# Side-chain replacements in a minibinder against a CREG-like beta-barrel protein

The target was a CREG-like beta-barrel domain-containing protein from Zetaproteobacteria: MSEAWTKDIQLLLSQTKVAFLSTQGTLGPESSMAPFAIFEGKALLHLSQLAKHSKNIQQTPNIGLVVCTPETKGTSPLALPRISFTGRIEKVSPTNLVKAKSCYLAAIPDALLLFDFTDFTLYQLCINEVYWVGGFGSARKVPIETWLELSKTHRS

The starting design was an 88-residue minibinder: YLSGYRFSRAELRAIAYKLQMAFGESEEFSPPVREAFEILENADEDDDDGDLTRRIFRILERIMALDPEFARVERRNLEILARRNRRR

The two are predicted to dock like this:
């Protein structure tokens, strides 16, 4: 099935490499930013253990993630296409690490040497819920089965 | 202490990128992260990589003095990079 809004999600994901994270700190929710890639229906994040969001996820691995179209002049911020995820973050297993690293580097080539640093860990977000806003009045919860299908054609 | 190493522009950029990813949202460490990027952005092809390495290392040492976790981690990272360079 290929509806217009599923193609719009694929377009957004092809045009963006930055995600915004919501993690739980000791004084409440915290926001941060990281590059991301999509791998087998999961969001890959390559994070330094020194960063606050890494410390937060070690305590509370349930996080949110949003990807948004960049703003342009003359466009209402309420109309910006965006996709948000909730889920549980975990380290990529050793079994999957070679493939996941390869996928991440295809999306974020600048990360190549960062994989040599001892403080970096490749994480995967195991997604529970997906929400899409395509513009005015176009919000929807994306069924997980639909997300898994559309994310296969985007992966790179 | 960290003097004597000579890292490539690519390696120095990777060090700066890791600083941004580790500390780019930290008010305390924002100035040394900015300085690291300014050094590399202003470098031209005639600048000596050894001099650039020493200037970046002074920044790393300032952060190490303030953050013991970073000091432990980064000494290990630099040893790994240095062993790779010695094989050249």
């Amino acid at each position: 099935m290929s509806e217009a809004w599923t193609k719009d999600i694929q377009l957004l994901l092809s045009q963006t490499k930055v995600a915004f994270l919501s993690t739980q700190g000791t004084l409440g929710p915290e926001s941060s930013m990281a590059p991301f890639a999509i791998f087998e229906g999961k969001a890959l994040l390559h994070l330094s253990q020194l960063a606050k969001h890494s410390k937060n996820i070690q305590q509370t691995p349930n996080i949110g993630l949003v990807v948004c179209t960049p703003e342009t002049k003359g466009t209402s911020p309420l109309a910006l296409p965006r996709i948000s995820f909730t889920g549980r973050i975990e380290k990529v297993s050793p079994t999957n690490l070679v493939k996941a690293k390869s996928c991440y580097l295809a999306a974020i080539p600048d990360a190549l040497l960062l994989f040599d640093f001892t403080d970096f860990t490749l994480y995967q977000l195991c997604i529970n819920e997906v929400y899409w806003v395509g513009g005015f009045g176009s919000a929807r919860k994306v069924p997980i089965e639909t997300w898994l299908e559309l994310s296969k054609t985007h992966r790179s | 202490y960290l003097s004597g190493y000579r890292f490539s522009r690519a390696e120095l950029r990777a060090i700066a990128y890791k600083l941004q990813m580790a500390f780019g949202e930290s008010e305390e460490f924002s100035p040394p992260v900015r300085e690291a990027f300014e050094i590399l952005e202003n470098a031209d092809e005639d600048d000596d990589d050894g001099d650039l390495t020493r200037r970046i290392f002074r920044i790393l040492e300032r952060i190490m003095a303030l953050d013991p976790e970073f000091a432990r981690v980064e000494r290990r990272n630099l040893e790994i990079l240095a062993r790779r360079n010695r094989r050249r």

The target site combined exposed hydrophobic residues (L50, L113, F117, F120) with polar and charged ones (K55, D110, D116, T118, D119). The binder met it mainly with helix 1, which lay against the hydrophobic residues, and helix 4, which ran from L50 to D116.

All structures and binding outcomes here were predicted from modeled complexes, not measured. Each candidate was compared with the template, meaning the best design up to that point. Replacements always refer to the binder.

## A22V, V73E and R84Y

The predicted verdict on A22V, V73E and R84Y was impaired binding. In helix 1, V22 still packed on target L50. In helix 4, E73 lost valine's contact with target D119, and Y84 gave up the salt bridge to D116. A new carboxylate near an acidic stretch was a plausible liability, though it was not tested alone.

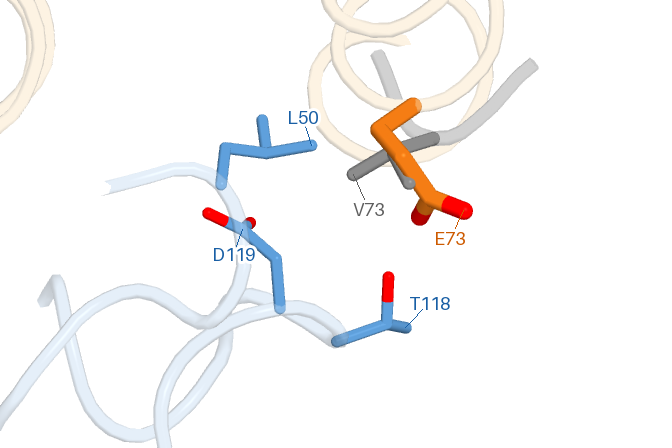
V73E with target L50, T118 and D119, showing the old side chain in gray, the new one in orange and target residues in blue. Only one of the repeated predictions is pictured each time, with dashes for its possible hydrogen bonds; the text goes by what most predictions agree on, which may be fewer bonds.

## Y17L

Carrying Y17L, the modeled complex appeared more stable than the template. The helix 1 tyrosine had packed on target D110, whereas leucine only grazed D110 and L114. Binder R84 also gained packing on target D116. A smaller side chain may have let the helices settle better, but the contacts gave no clear explanation. Y17L was carried forward.

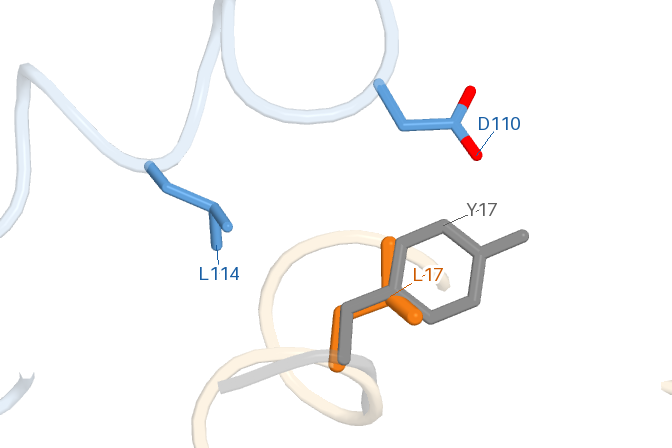
Y17L with target D110 and L114.

## N77S

N77S weakened predicted affinity. In helix 4, asparagine had packed on target F117 and hydrogen-bonded to D119 and to T118, including its backbone. Serine kept the F117 and T118 interactions but lost the bond to D119, and binder R76 came off T118. The shorter side chain probably could not span the loop as the amide had.

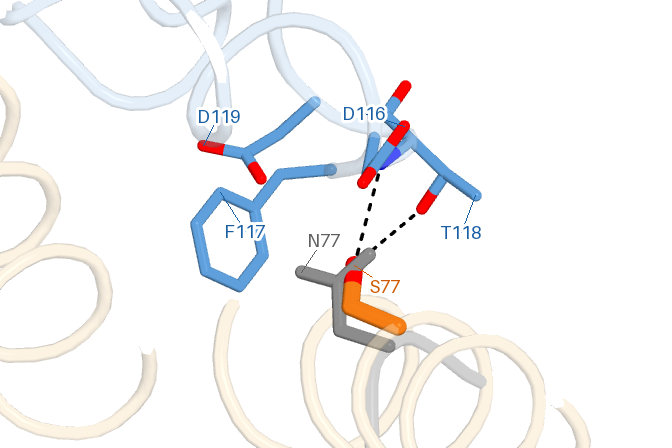
N77S with target D116, F117, T118 and D119.

## L17Y, N77H and R84M

Following L17Y, N77H and R84M, the complex was predicted to be far less stable. No reliable binding arrangement emerged, so the new contacts were unknown. The candidate undid the leucine gain, removed the salt bridge to target D116 and put a ring in place of the amide bonded to T118 and D119. Histidine may have fitted that network poorly, but its share of the loss was unresolved.

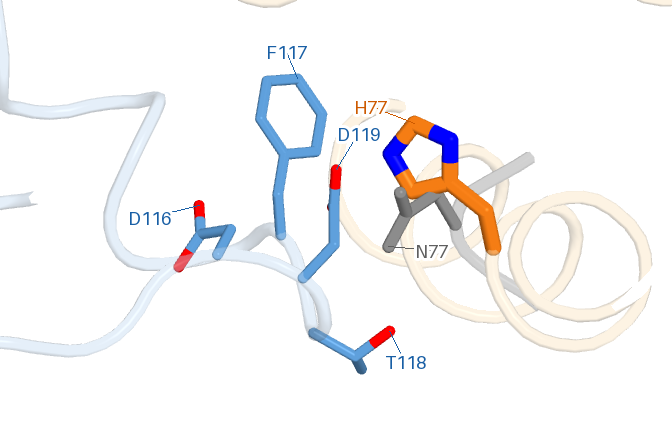
N77H with target D116, F117, T118 and D119.

## E11Q and F70Y

The E11Q and F70Y candidate looked like a better binder in the model. Position 11 in helix 1 only brushed target L113 before and after, while Y70 in helix 4 touched L50 more lightly than phenylalanine had. These contacts did not explain the gain, although removing a negative charge might have suited the acidic site. Both replacements entered the template.

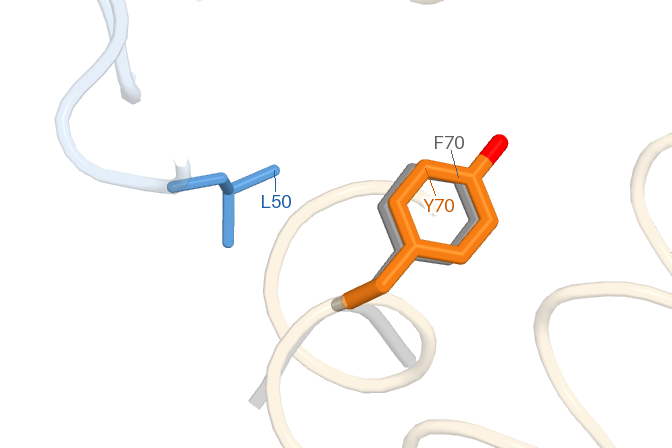
F70Y with target L50.

## R84N

For R84N, the computed verdict was a roughly equivalent binder. Arginine, late in helix 4, had packed against target D116 and formed a salt bridge with it, while asparagine made no lasting contact. The bridge apparently added little, as is common when exposed charges are already well solvated. The template kept R84.

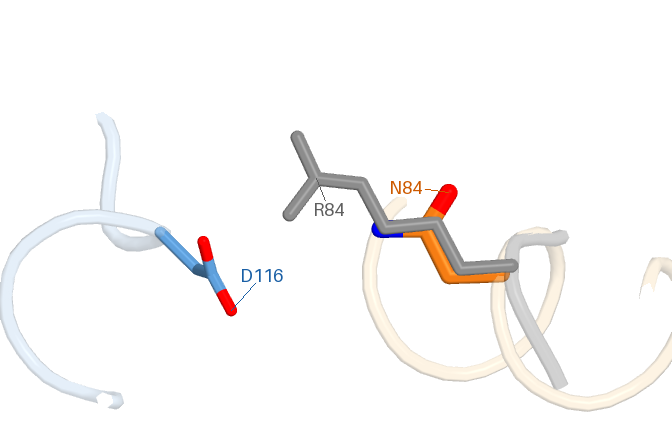
R84N with target D116.

## A22E and R84L

With A22E and R84L, the modeled complex appeared far less stable than the template. E22 kept alanine's packing on target L50 and gained a hydrogen bond to S48, but brought its negative charge close to D119. L84 lost contact with D116. Since R84N had shed that contact harmlessly, E22 was the likelier cause: repulsion and the cost of desolvating a carboxylate could outweigh a hydrogen bond.

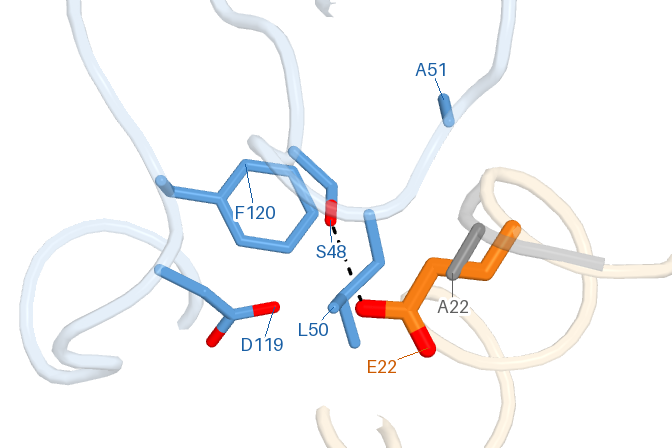
A22E with target S48, L50, A51, D119 and F120.

## A14V, I15D and F23Y

Together, A14V, I15D and F23Y sharply weakened predicted affinity and left no dependable model of the complex. All lay in helix 1, where A14 had packed on target L113 and F117, I15 on F117, and F23 lightly on L50. Valine may have crowded a close fit, and aspartate would be a poor neighbor for an aromatic ring, but the effects could not be separated.

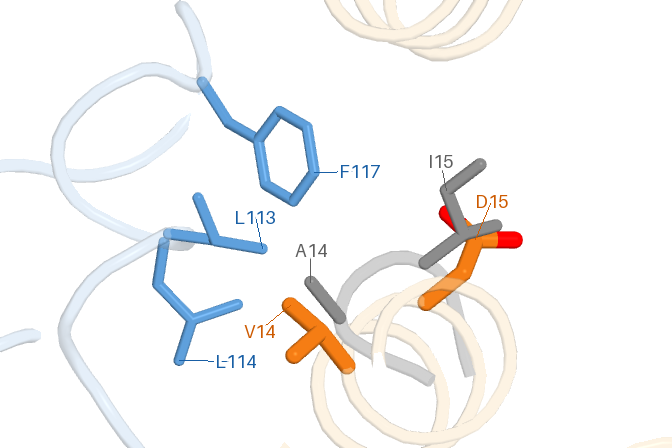
A14V and I15D with target L113, L114 and F117.

## Q11M, E69F and Y70F

After Q11M, E69F and Y70F, the complex was computed to be much less stable. M11 packed more closely on target L113, F70 on L50, and F69 on Q49 and L50. However, position 69 in helix 4 lost its salt bridge to target K55, and the earlier pair of replacements was undone. Either might have mattered, and the extra hydrophobic contact did not compensate.

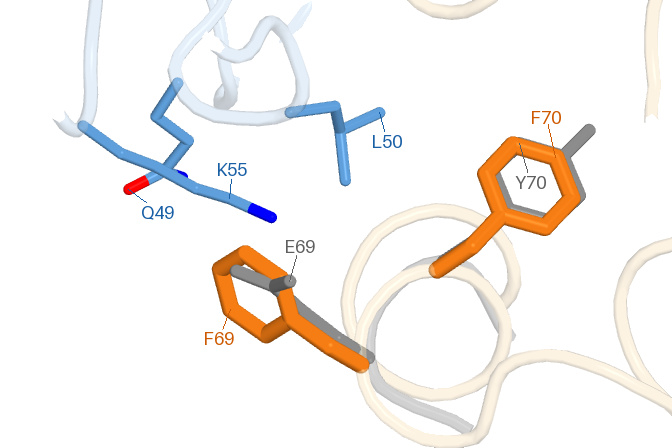
E69F and Y70F with target Q49, L50 and K55.

## A10F and K18I

The A10F and K18I candidate looked like a far worse binder in the prediction, with no trustworthy docked arrangement. In helix 1, A10 had just reached target L113, while K18 had packed on F117 and F120 and paired with D119. A large ring at 10 or a rigid, beta-branched side chain at 18 may have obstructed the helix's approach.

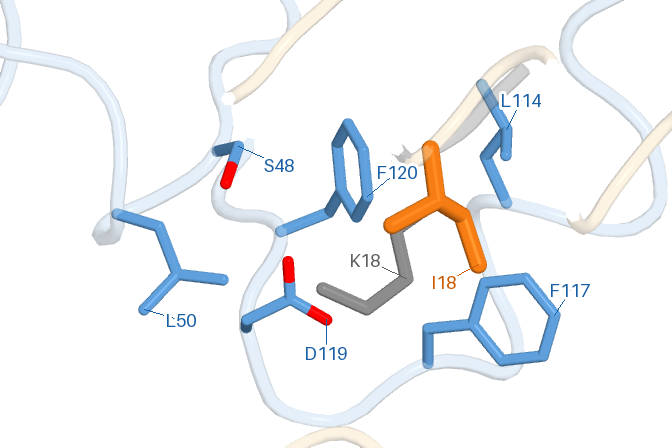
K18I with target S48, L50, L114, F117, D119 and F120.

## A10E

The predicted verdict on A10E was essentially equivalent binding. Glutamate packed on target L113, which alanine had only skimmed. That this brought no benefit suggested a peripheral position, where the charge could stay in water. It was not kept.

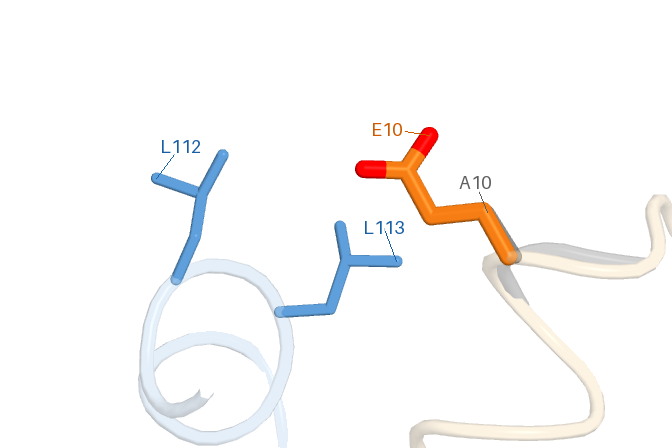
A10E with target L112 and L113.

## K18A, E74S and R84M

Carrying K18A, E74S and R84M, the modeled complex appeared more stable than the template. A18 still packed on target F117 and F120 but lost the salt bridge to D119. S74, in helix 4, made no persistent contact and removed a negative charge from beside D119. M84 packed on D116 without a salt bridge.

Elsewhere, binder L17 gained packing on target D110 and L81 on F117, while A14 and I15 lost theirs on F117. A smaller residue at 18 and less repulsion at 74 could both have helped, though neither was isolated. The result also suggested that the K18I candidate had suffered from something beyond losing lysine's charge. All three replacements were carried forward.

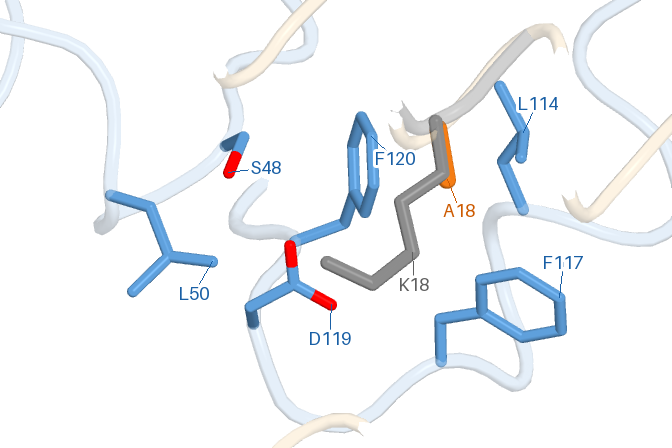
K18A with target S48, L50, L114, F117, D119 and F120.

## L60V and R76E

L60V and R76E left predicted affinity about where it was. Position 60 in helix 3 stayed away from the target. In helix 4, E76 packed on and hydrogen-bonded to target T118, which arginine had hardly reached. That bond may simply have replaced bonds to water. Neither replacement was kept.

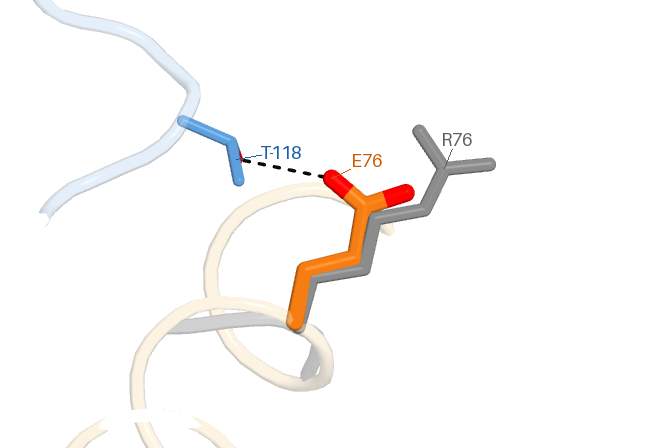
R76E with target T118.

## F7L and L66M

Following F7L and L66M, the predicted complex was about equally stable. Neither position 7, in a loop, nor position 66, in helix 3, held a contact with the target before or after. Binder E25 gained packing on target S32 without evident benefit, and the template stood.

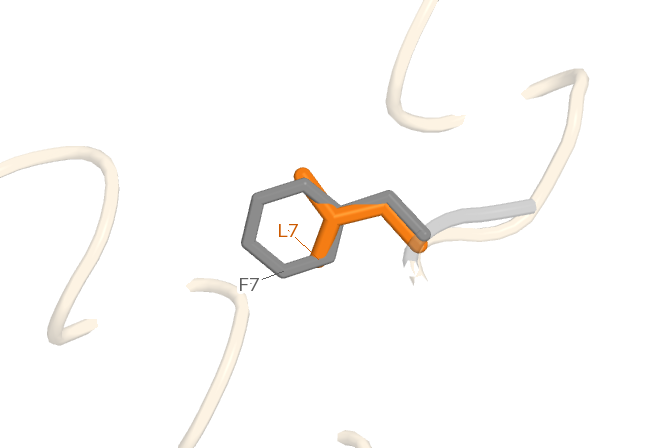
F7L, with no target residue close enough to be drawn.

## A10E on the updated template

This A10E candidate looked neither better nor worse than the template in the model. Glutamate again turned a glancing contact with target L113 into packing, supporting the view that the position was peripheral. A10 stayed.

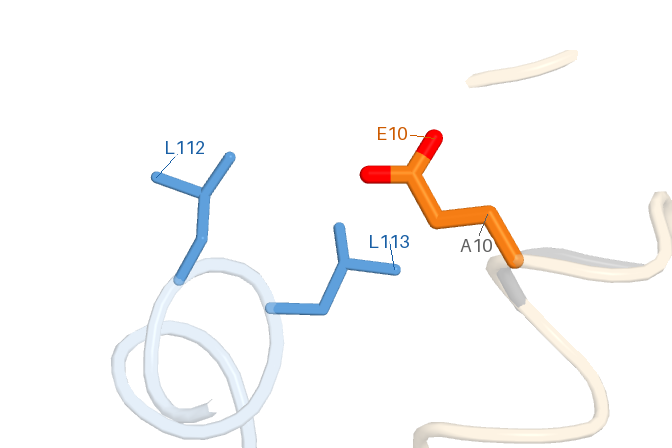
A10E with target L112 and L113.

## S3G, A10E and V73A

For S3G, A10E and V73A, the computed verdict was comparable binding. Loop position 3 remained off the interface, and E10 packed on target L113 as before. A73 kept valine's contact with D119 but lost L50, suggesting that valine's full bulk was dispensable in this setting. The template was unchanged.

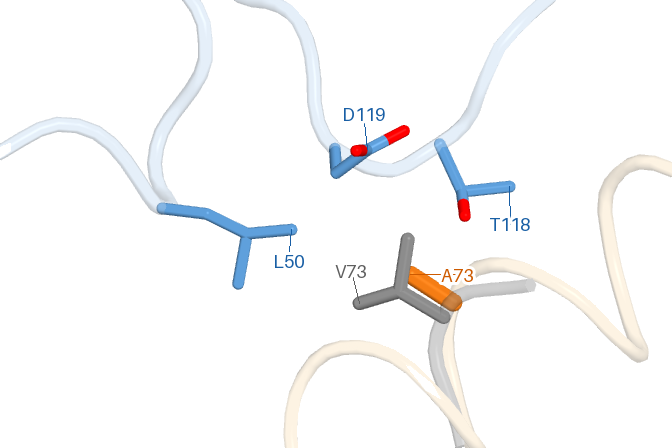
V73A with target L50, T118 and D119.

## The resulting design

The best design carried E11Q, Y17L, K18A, F70Y, E74S and R84M. It was predicted to bind far better than the starting design, with a confidently modeled interface.

Its sequence was: YLSGYRFSRAQLRAIALALQMAFGESEEFSPPVREAFEILENADEDDDDGDLTRRIFRILERIMALDPEYARVSRRNLEILARMNRRR

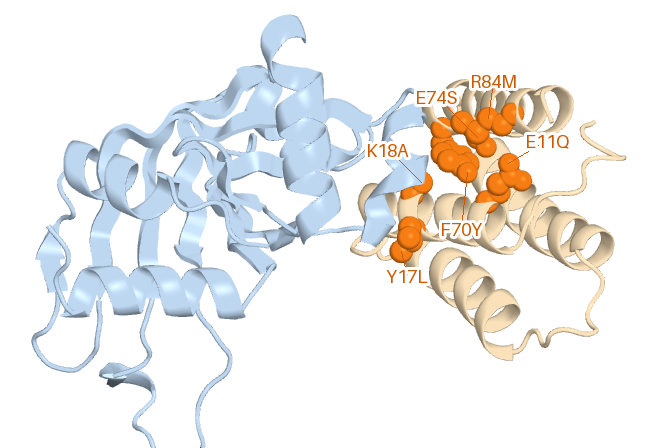
The whole final complex, with the target in pale blue, the binder in pale orange and side chains that differ from the start as orange spheres.

## What this target wants from a binder

The predictions favored compact, nonpolar side chains along binder helix 1: A14 on target L113, L17 against D110, A18 on F117 and F120, and A22 on L50. M21 and F23 added packing on F120 and L50, and R13 formed a salt bridge with D110. Candidates with bulkier residues at 14, 18 or 22 all did worse, though always alongside other replacements.

On helix 4, the clearest preference was for N77, whose amide bonded to both target T118 and D119. Binder E69 paired with target K55 and appeared worth keeping. Y70 and V73 covered L50, L81 packed on F117, and I80 and M84 lay against D116. Position 84 did not need a positive charge, and extra contacts at 10 and 76 brought no clear gain.

The models favored keeping carboxylates at 22, 73 and 74 away from target D119, and avoiding one at 15 beside F117, although that evidence came from combined replacements. Overall, they pointed to a close nonpolar fit, an intact network around N77 and little negative charge facing D119.